# Varying an antibody Fv against a bacteriophage protein

The target is a bacteriophage protein: MKIVTRMEAAKSGLNRFYTGKPCRNGHIAERYVINGTCVECANNSAKRHSNEFVMALRAAQGDV

The starting Fv, numbered sequentially along each chain: VH: QITLKESGPTLVKPTQTLTLTCTVSGFSLTSYNVNWIRQPPGKALEWLGVINHLGQKFYNAAFMSRLTITKDNSKNQVVLTMNNMDPVDTATYYCARDSDPRSPSELDYWGQGTLVTVSS VL: DIQMTQSPSSLSASVGDRVTITCKASQDISYVLAWYQQKPGKAPKLLIYDAYFRHTGVPDRFSGSGYGTDFTFTISSLQPEDIATYFCQQSFNDELTFGQGTKLEIK

Computed backbone of the complex, before any changes:
Amino acid sequence: MKIVTRMEAAKSGLNRFYTGKPCRNGHIAERYVINGTCVECANNSAKRHSNEFVMALRAAQGDV
Amino acid sequence: QITLKESGPTLVKPTQTLTLTCTVSGFSLTSYNVNWIRQPPGKALEWLGVINHLGQKFYNAAFMSRLTITKDNSKNQVVLTMNNMDPVDTATYYCARDSDPRSPSELDYWGQGTLVTVSS
Amino acid sequence: DIQMTQSPSSLSASVGDRVTITCKASQDISYVLAWYQQKPGKAPKLLIYDAYFRHTGVPDRFSGSGYGTDFTFTISSLQPEDIATYFCQQSFNDELTFGQGTKLEIK
């Protein structure tokens, strides 16, 4: 994974960036540009909930 | 039964180094992350840092020049060291664990806290 | 850095009232928000995680909702033992940040 700053990724229209450093849980993973969250942490949180629940929450807030 | 307990001095003079120990029971430090949080009297909680299940350390940027967090997995102890204490550092200090070391943090178990007063 | 702003800062209500507290995140944090109860002289207790789910042993009168930046915590029927300060906490990035708190009193 290429190291890209959050600002550089945002200016390039990318949805993810990589810091070259582990997250607080030790994941070597990309981060979402919108909020800086570790993609692996977010995926593990989503696995604790059904996909139907997560998609319903997103639909209720206007996300697709 | 899951417990965390903070121990150490309750009175520290300005410029001195604070050392607090969090002793845990009912879970392994190789399986869970432990955070340090403080609360100045009448004020909001402030996260200081975390040592994760792998032994990696992450600090609040506002404090990182003065903080060290270490642990001894076999002794069930997590140690906070904070240098150059000032009266504004007077607070109740808590240790608390992350409920899931693979997911974003929520703190399911907290120690009772220890009040540390920093004065001359 | 993600900041959490709570409102109101304090609130007085009667036993049996429905109580609502809000928390606003400075950035999108999805559903990844926790609520805590802190009684005087005690450590916080986790009530709600992932905006919606009650932690083990938390009474049904406590609930949460929200997604993105705007989050709500509700006590459906206020009880005398619910006197406390309530905090939100974002948990979506590596750092933890807490709301300033809402002090709840019973009149």

All structures and outcomes here are computed predictions rather than measurements, and real binding may differ.

## 1. Light D94L

Light D94L replaces a CDR-L3 aspartate that pairs with target R31, rests against C23 and R24, and hydrogen-bonds with R24. The predicted effect on binding is strongly unfavorable. No reliable pose emerges, plausibly because leucine offers R31 neither charge nor a hydrogen bond. The starting design remains the parent, meaning the best design so far.

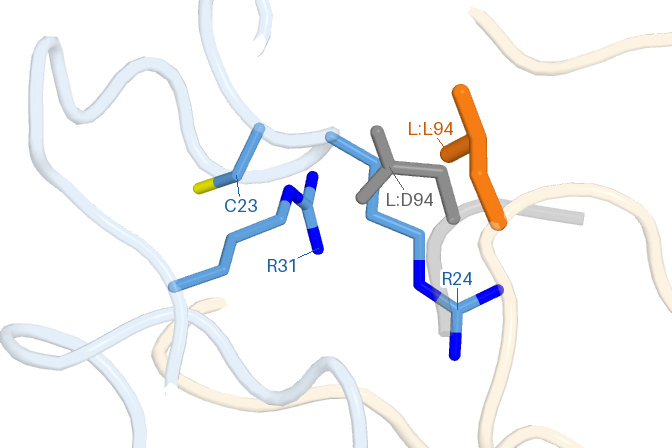
Light D94L near target C23, R24 and R31, with the old side chain gray, the new one orange and target residues blue. Dashes in these pictures mark polar contacts in a single prediction; only those that persist from model to model count as bonds in the text.

## 2. Heavy D98G

Heavy D98G removes the CDR-H3 side chain that forms a salt bridge with target R24. With this change, the Fv is expected to bind far more loosely, so the parent stays. The variant cannot be placed with confidence, which suggests that R24 needs its countercharge.

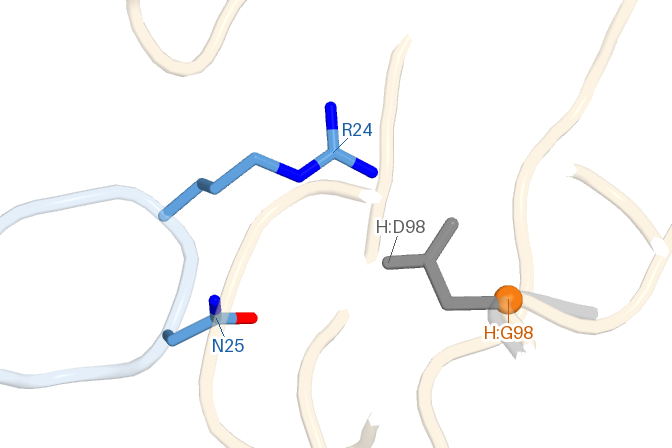
Heavy D98G laid onto the parent's pose, beside target R24 and N25.

## 3. Heavy N52V

Heavy N52V alters a CDR-H2 asparagine that hydrogen-bonds to the backbone of target R24. Predicted affinity falls sharply, and the change is dropped. The pose is uncertain, but valine's side chain cannot hydrogen-bond and may leave that backbone unsatisfied.

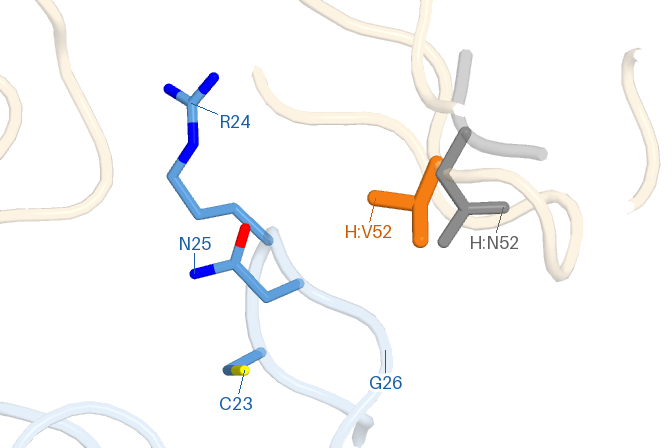
Heavy N52V with target C23, R24, N25 and G26.

## 4. Heavy D98I

Heavy D98I swaps the acidic partner of target R24 for a branched hydrocarbon. According to the prediction, this variant binds far worse than the parent, which is retained. Again there is no dependable pose. Since both glycine and isoleucine fare badly, the missing charge probably matters more than size.

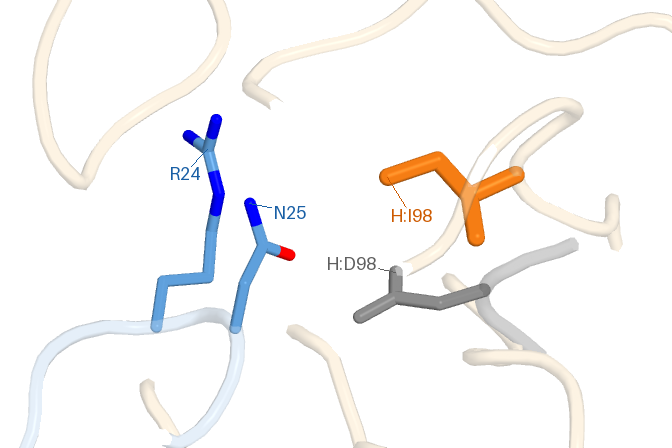
Heavy D98I with target R24 and N25.

## 5. Light F92L

Light F92L shrinks a CDR-L3 residue that lies against target N35 and T37 and bonds to T37 through its backbone. The modelled complex appears more stable, and this variant becomes the parent. Leucine keeps both packing contacts without the hydrogen bond, while heavy Q56 now meets target P22. A smaller side chain may let the Fv settle more comfortably.

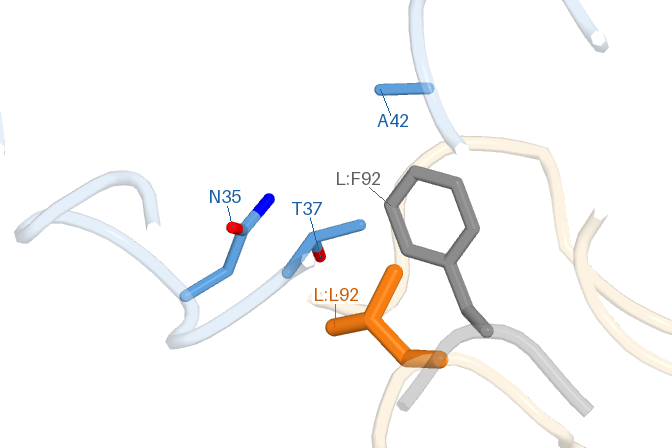
Light F92L with target N35, T37 and A42.

## 6. Heavy R102N

Heavy R102N replaces a CDR-H3 arginine that touches target N44 and bonds to it through the backbone. The predicted effect is neutral, so arginine stays. Asparagine preserves both contacts and hydrogen-bonds to target H27, and light L92 regains its backbone bond to target T37. Extra hydrogen bonds need not help, perhaps because they merely replace bonds to water.

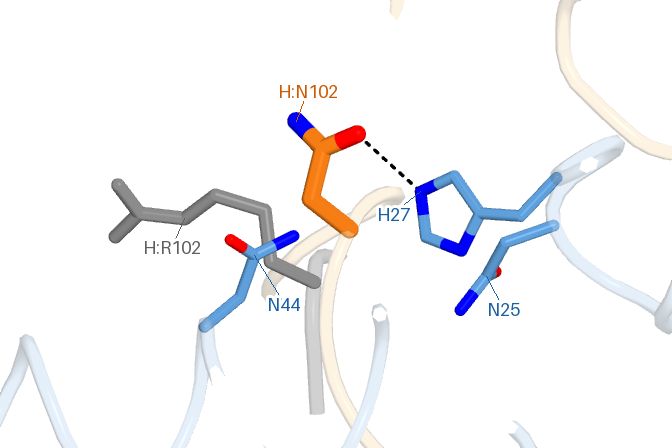
Heavy R102N with target N25, H27 and N44.

## 7. Light D94S

Light D94S puts a small polar residue in place of the aspartate contacting target C23, R24 and R31. The Fv is expected to bind more loosely, and the parent stands. Serine keeps its backbone bond to R24 but loses the packing, and a hydrogen bond replaces the R31 salt bridge. New contacts from light Q27 and D28 do not compensate. Together with D94L, this points to a need for negative charge.

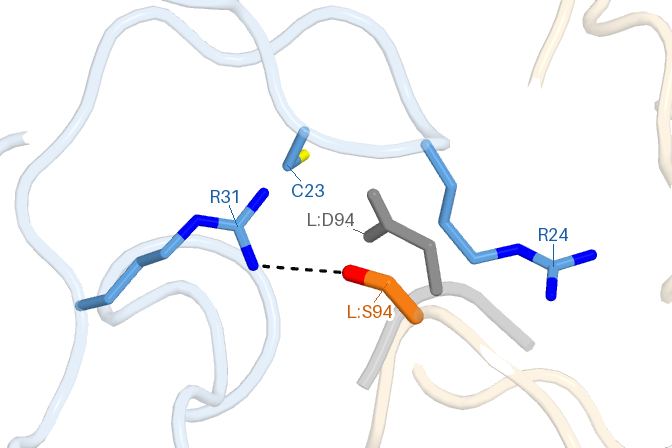
Light D94S with target C23, R24 and R31.

## 8. Light Y49L

Light Y49L changes a framework tyrosine that hydrogen-bonds to target E52 in the parent. Computed affinity decreases, so tyrosine is kept. Leucine makes no consistent contact, and heavy E106 loses its salt bridge to target R48. The tyrosine's reach and hydroxyl seem useful even though it lies outside the CDRs.

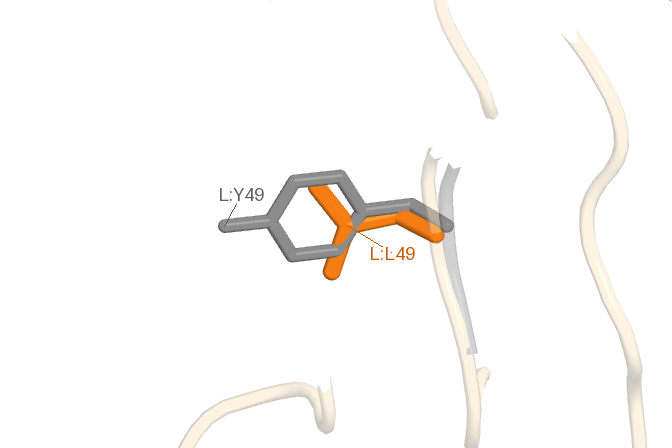
Light Y49L, with the parent laid onto the variant's pose.

## 9. Light L96W

Light L96W enlarges a CDR-L3 leucine that only grazes target R24. The variant is predicted to bind worse than the parent and is set aside. Tryptophan does press against R24, and packing is gained elsewhere, but the salt bridge between heavy E106 and target R48 disappears. The bulky ring may shift the Fv at that pair's expense.

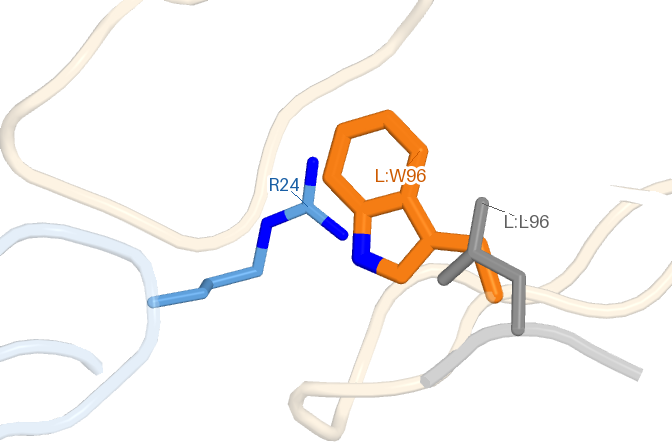
Light L96W with target R24.

## 10. Heavy D100Y

Heavy D100Y replaces a CDR-H3 aspartate salt-bridged to target R48. The modelled complex appears less stable, leaving the parent in place. Tyrosine lies against R48, but heavy R102 stops packing against target N44 and light Y31 loses its bond to target S45. The ring apparently cannot repay the lost charge and disturbed contacts.

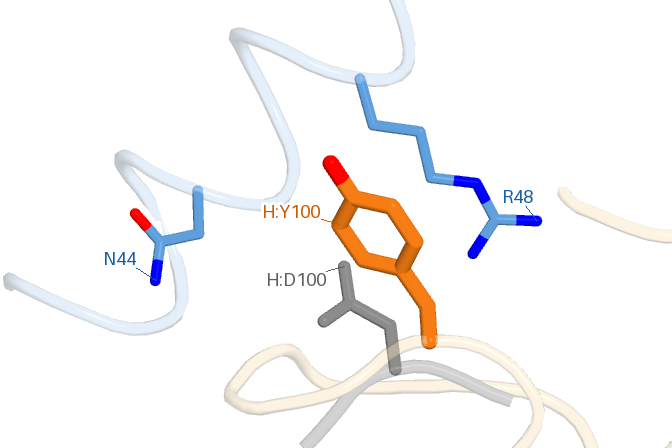
Heavy D100Y with target N44 and R48.

## 11. Light D50F

Light D50F replaces a CDR-L2 aspartate that forms a salt bridge with target R48 and both touches and hydrogen-bonds to H49. The predicted effect is favorable, and the change is carried forward. Phenylalanine packs against both residues. Heavy S103 gains a hydrogen bond to target R48 and contact with N44, while heavy D100 trades its salt bridge for packing. This helical surface may suit a ring, which can lie along arginine and histidine side chains.

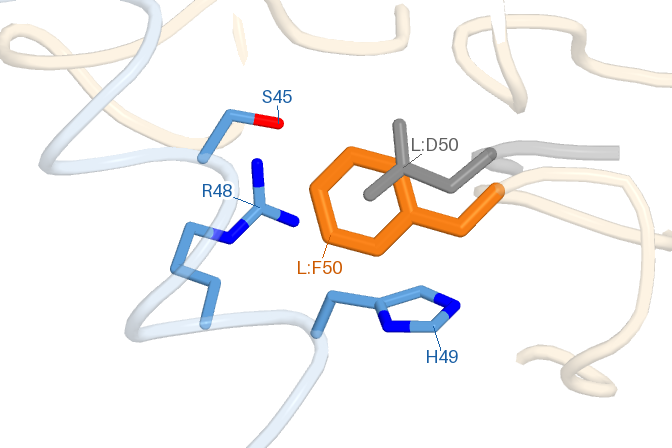
Light D50F with target S45, R48 and H49.

## 12. Heavy V50W

Heavy V50W enlarges a CDR-H2 valine nestled against target R24. The Fv is expected to bind far more loosely, so valine stays. Tryptophan still touches R24, but heavy N35 loses its bond to that arginine, and heavy F58 parts from target P22 and C23. Despite new contacts nearby, the ring probably overcrowds the R24 pocket.

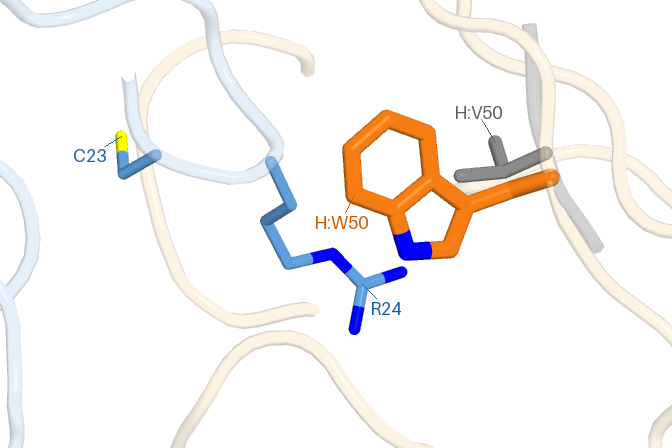
Heavy V50W with target C23 and R24.

## 13. Heavy P104H

Heavy P104H changes a CDR-H3 proline that sits against target C41 and S45, with a backbone bond to R48. Predicted affinity increases, making this variant the parent. Histidine retains those contacts, extends the packing to target T37 and A42, and hydrogen-bonds to T37 and S45. Its backbone also bonds to S45. The gain plausibly comes from a polar side chain and the backbone NH that proline lacks.

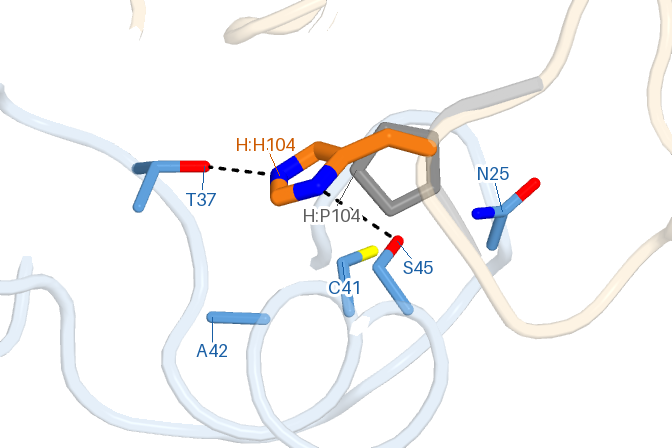
Heavy P104H with target N25, T37, C41, A42 and S45.

## 14. Heavy E106D

Heavy E106D shortens a CDR-H3 acid paired with target R48. According to the prediction, the variant binds about as well as the parent, which is kept. The salt bridge survives, although heavy H104 loses its backbone bond to R48. Either acid seems long enough to reach.

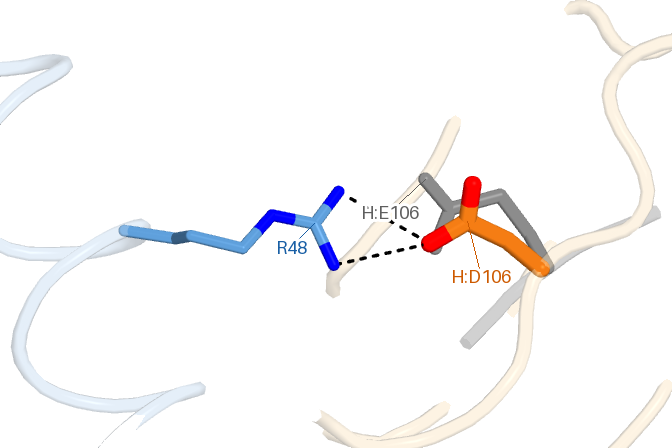
Heavy E106D with target R48.

## 15. Heavy H104N

Heavy H104N substitutes an amide for the ring that hydrogen-bonds to target T37 and S45 and also covers C41 and A42. The modelled complex appears about as stable as the parent's, and histidine stays. Asparagine keeps the hydrogen bonds but no longer packs against T37 or A42, suggesting that those bonds matter more than the extra packing.

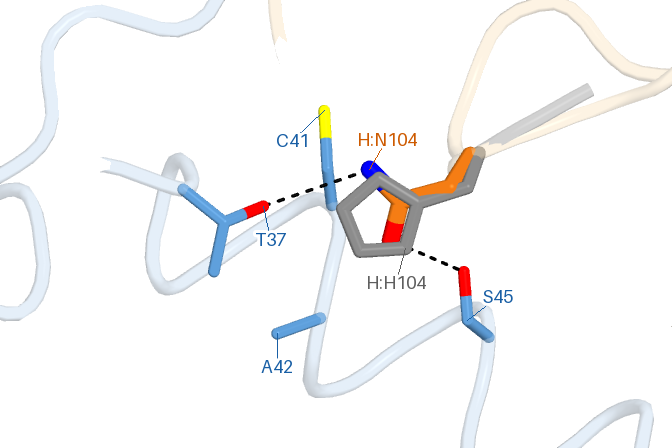
Heavy H104N with target T37, C41, A42 and S45.

## 16. Light F50D

Light F50D restores aspartate where phenylalanine now rests on target S45, R48 and H49. The predicted effect is unfavorable, so phenylalanine remains. The R48 salt bridge and H49 hydrogen bond return, but S45 packing goes, as do contacts from heavy D100, heavy R102 and light Y31. The reversal supports a preference for packing over charge pairing here.

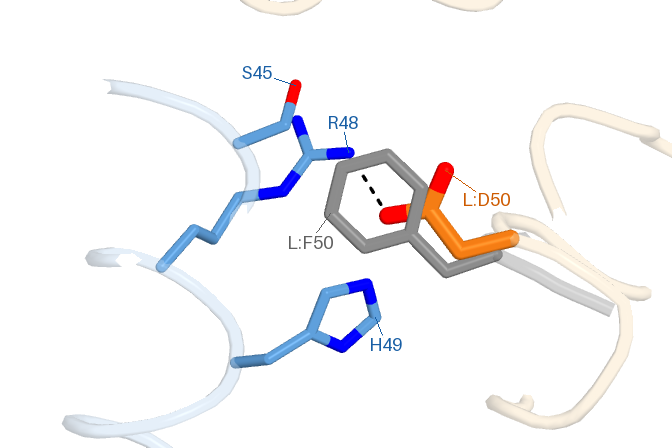
Light F50D with target S45, R48 and H49.

## 17. Heavy F58S

Heavy F58S removes a CDR-H2 ring spanning target P22, C23 and R24. The Fv is expected to bind much as before, and the parent is retained. Serine only brushes R24, and light N93 loses its bonds to the backbone of target N35 and T37. The contacts do not explain why these losses are tolerated.

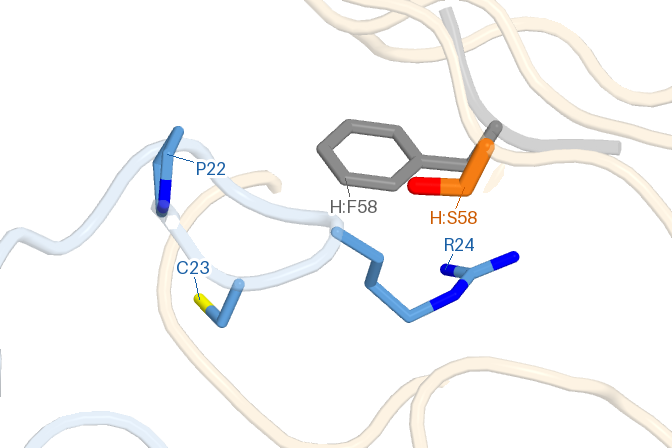
Heavy F58S with target P22, C23 and R24.

## The resulting design

The best design combines light D50F/F92L with heavy P104H. It has a confidently modelled interface and is predicted to bind far better than the starting Fv.

Its sequence: VH: QITLKESGPTLVKPTQTLTLTCTVSGFSLTSYNVNWIRQPPGKALEWLGVINHLGQKFYNAAFMSRLTITKDNSKNQVVLTMNNMDPVDTATYYCARDSDPRSHSELDYWGQGTLVTVSS VL: DIQMTQSPSSLSASVGDRVTITCKASQDISYVLAWYQQKPGKAPKLLIYFAYFRHTGVPDRFSGSGYGTDFTFTISSLQPEDIATYFCQQSLNDELTFGQGTKLEIK

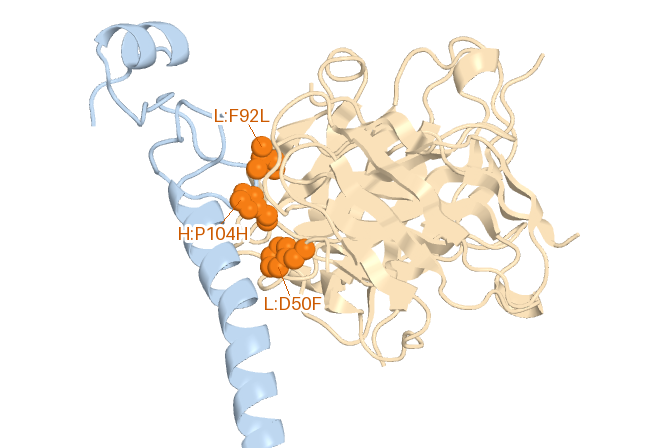
The final complex, with the target pale blue, the Fv pale orange and the changed side chains as orange spheres.

## What the target wants

The predictions favor a closely fitted, polar site for the target loop around R24. Keep aspartate at heavy 98 for target R24, aspartate at light 94 for target R31, and asparagine at heavy 52 for the loop's backbone. Modest aliphatic residues suit heavy 50 and light 96.

Along the target helix, they favor phenylalanine at light 50, tyrosine at light 49, and a hydrogen-bonding histidine or asparagine at heavy 104. Either acid at heavy 106 can pair with target R48. Beside target N35 and T37, leucine is preferred to phenylalanine at light 92. Heavy 58 and 102 tolerate the changes tried.

The predictions argue against stripping charge or polarity from heavy 52, heavy 98 or light 94, crowding target R24 with tryptophan, and placing tyrosine at heavy 100. Judge each salt bridge by its setting: beside the same target R48, exchanging an acid for a ring is predicted to help at light 50 and hurt at heavy 100.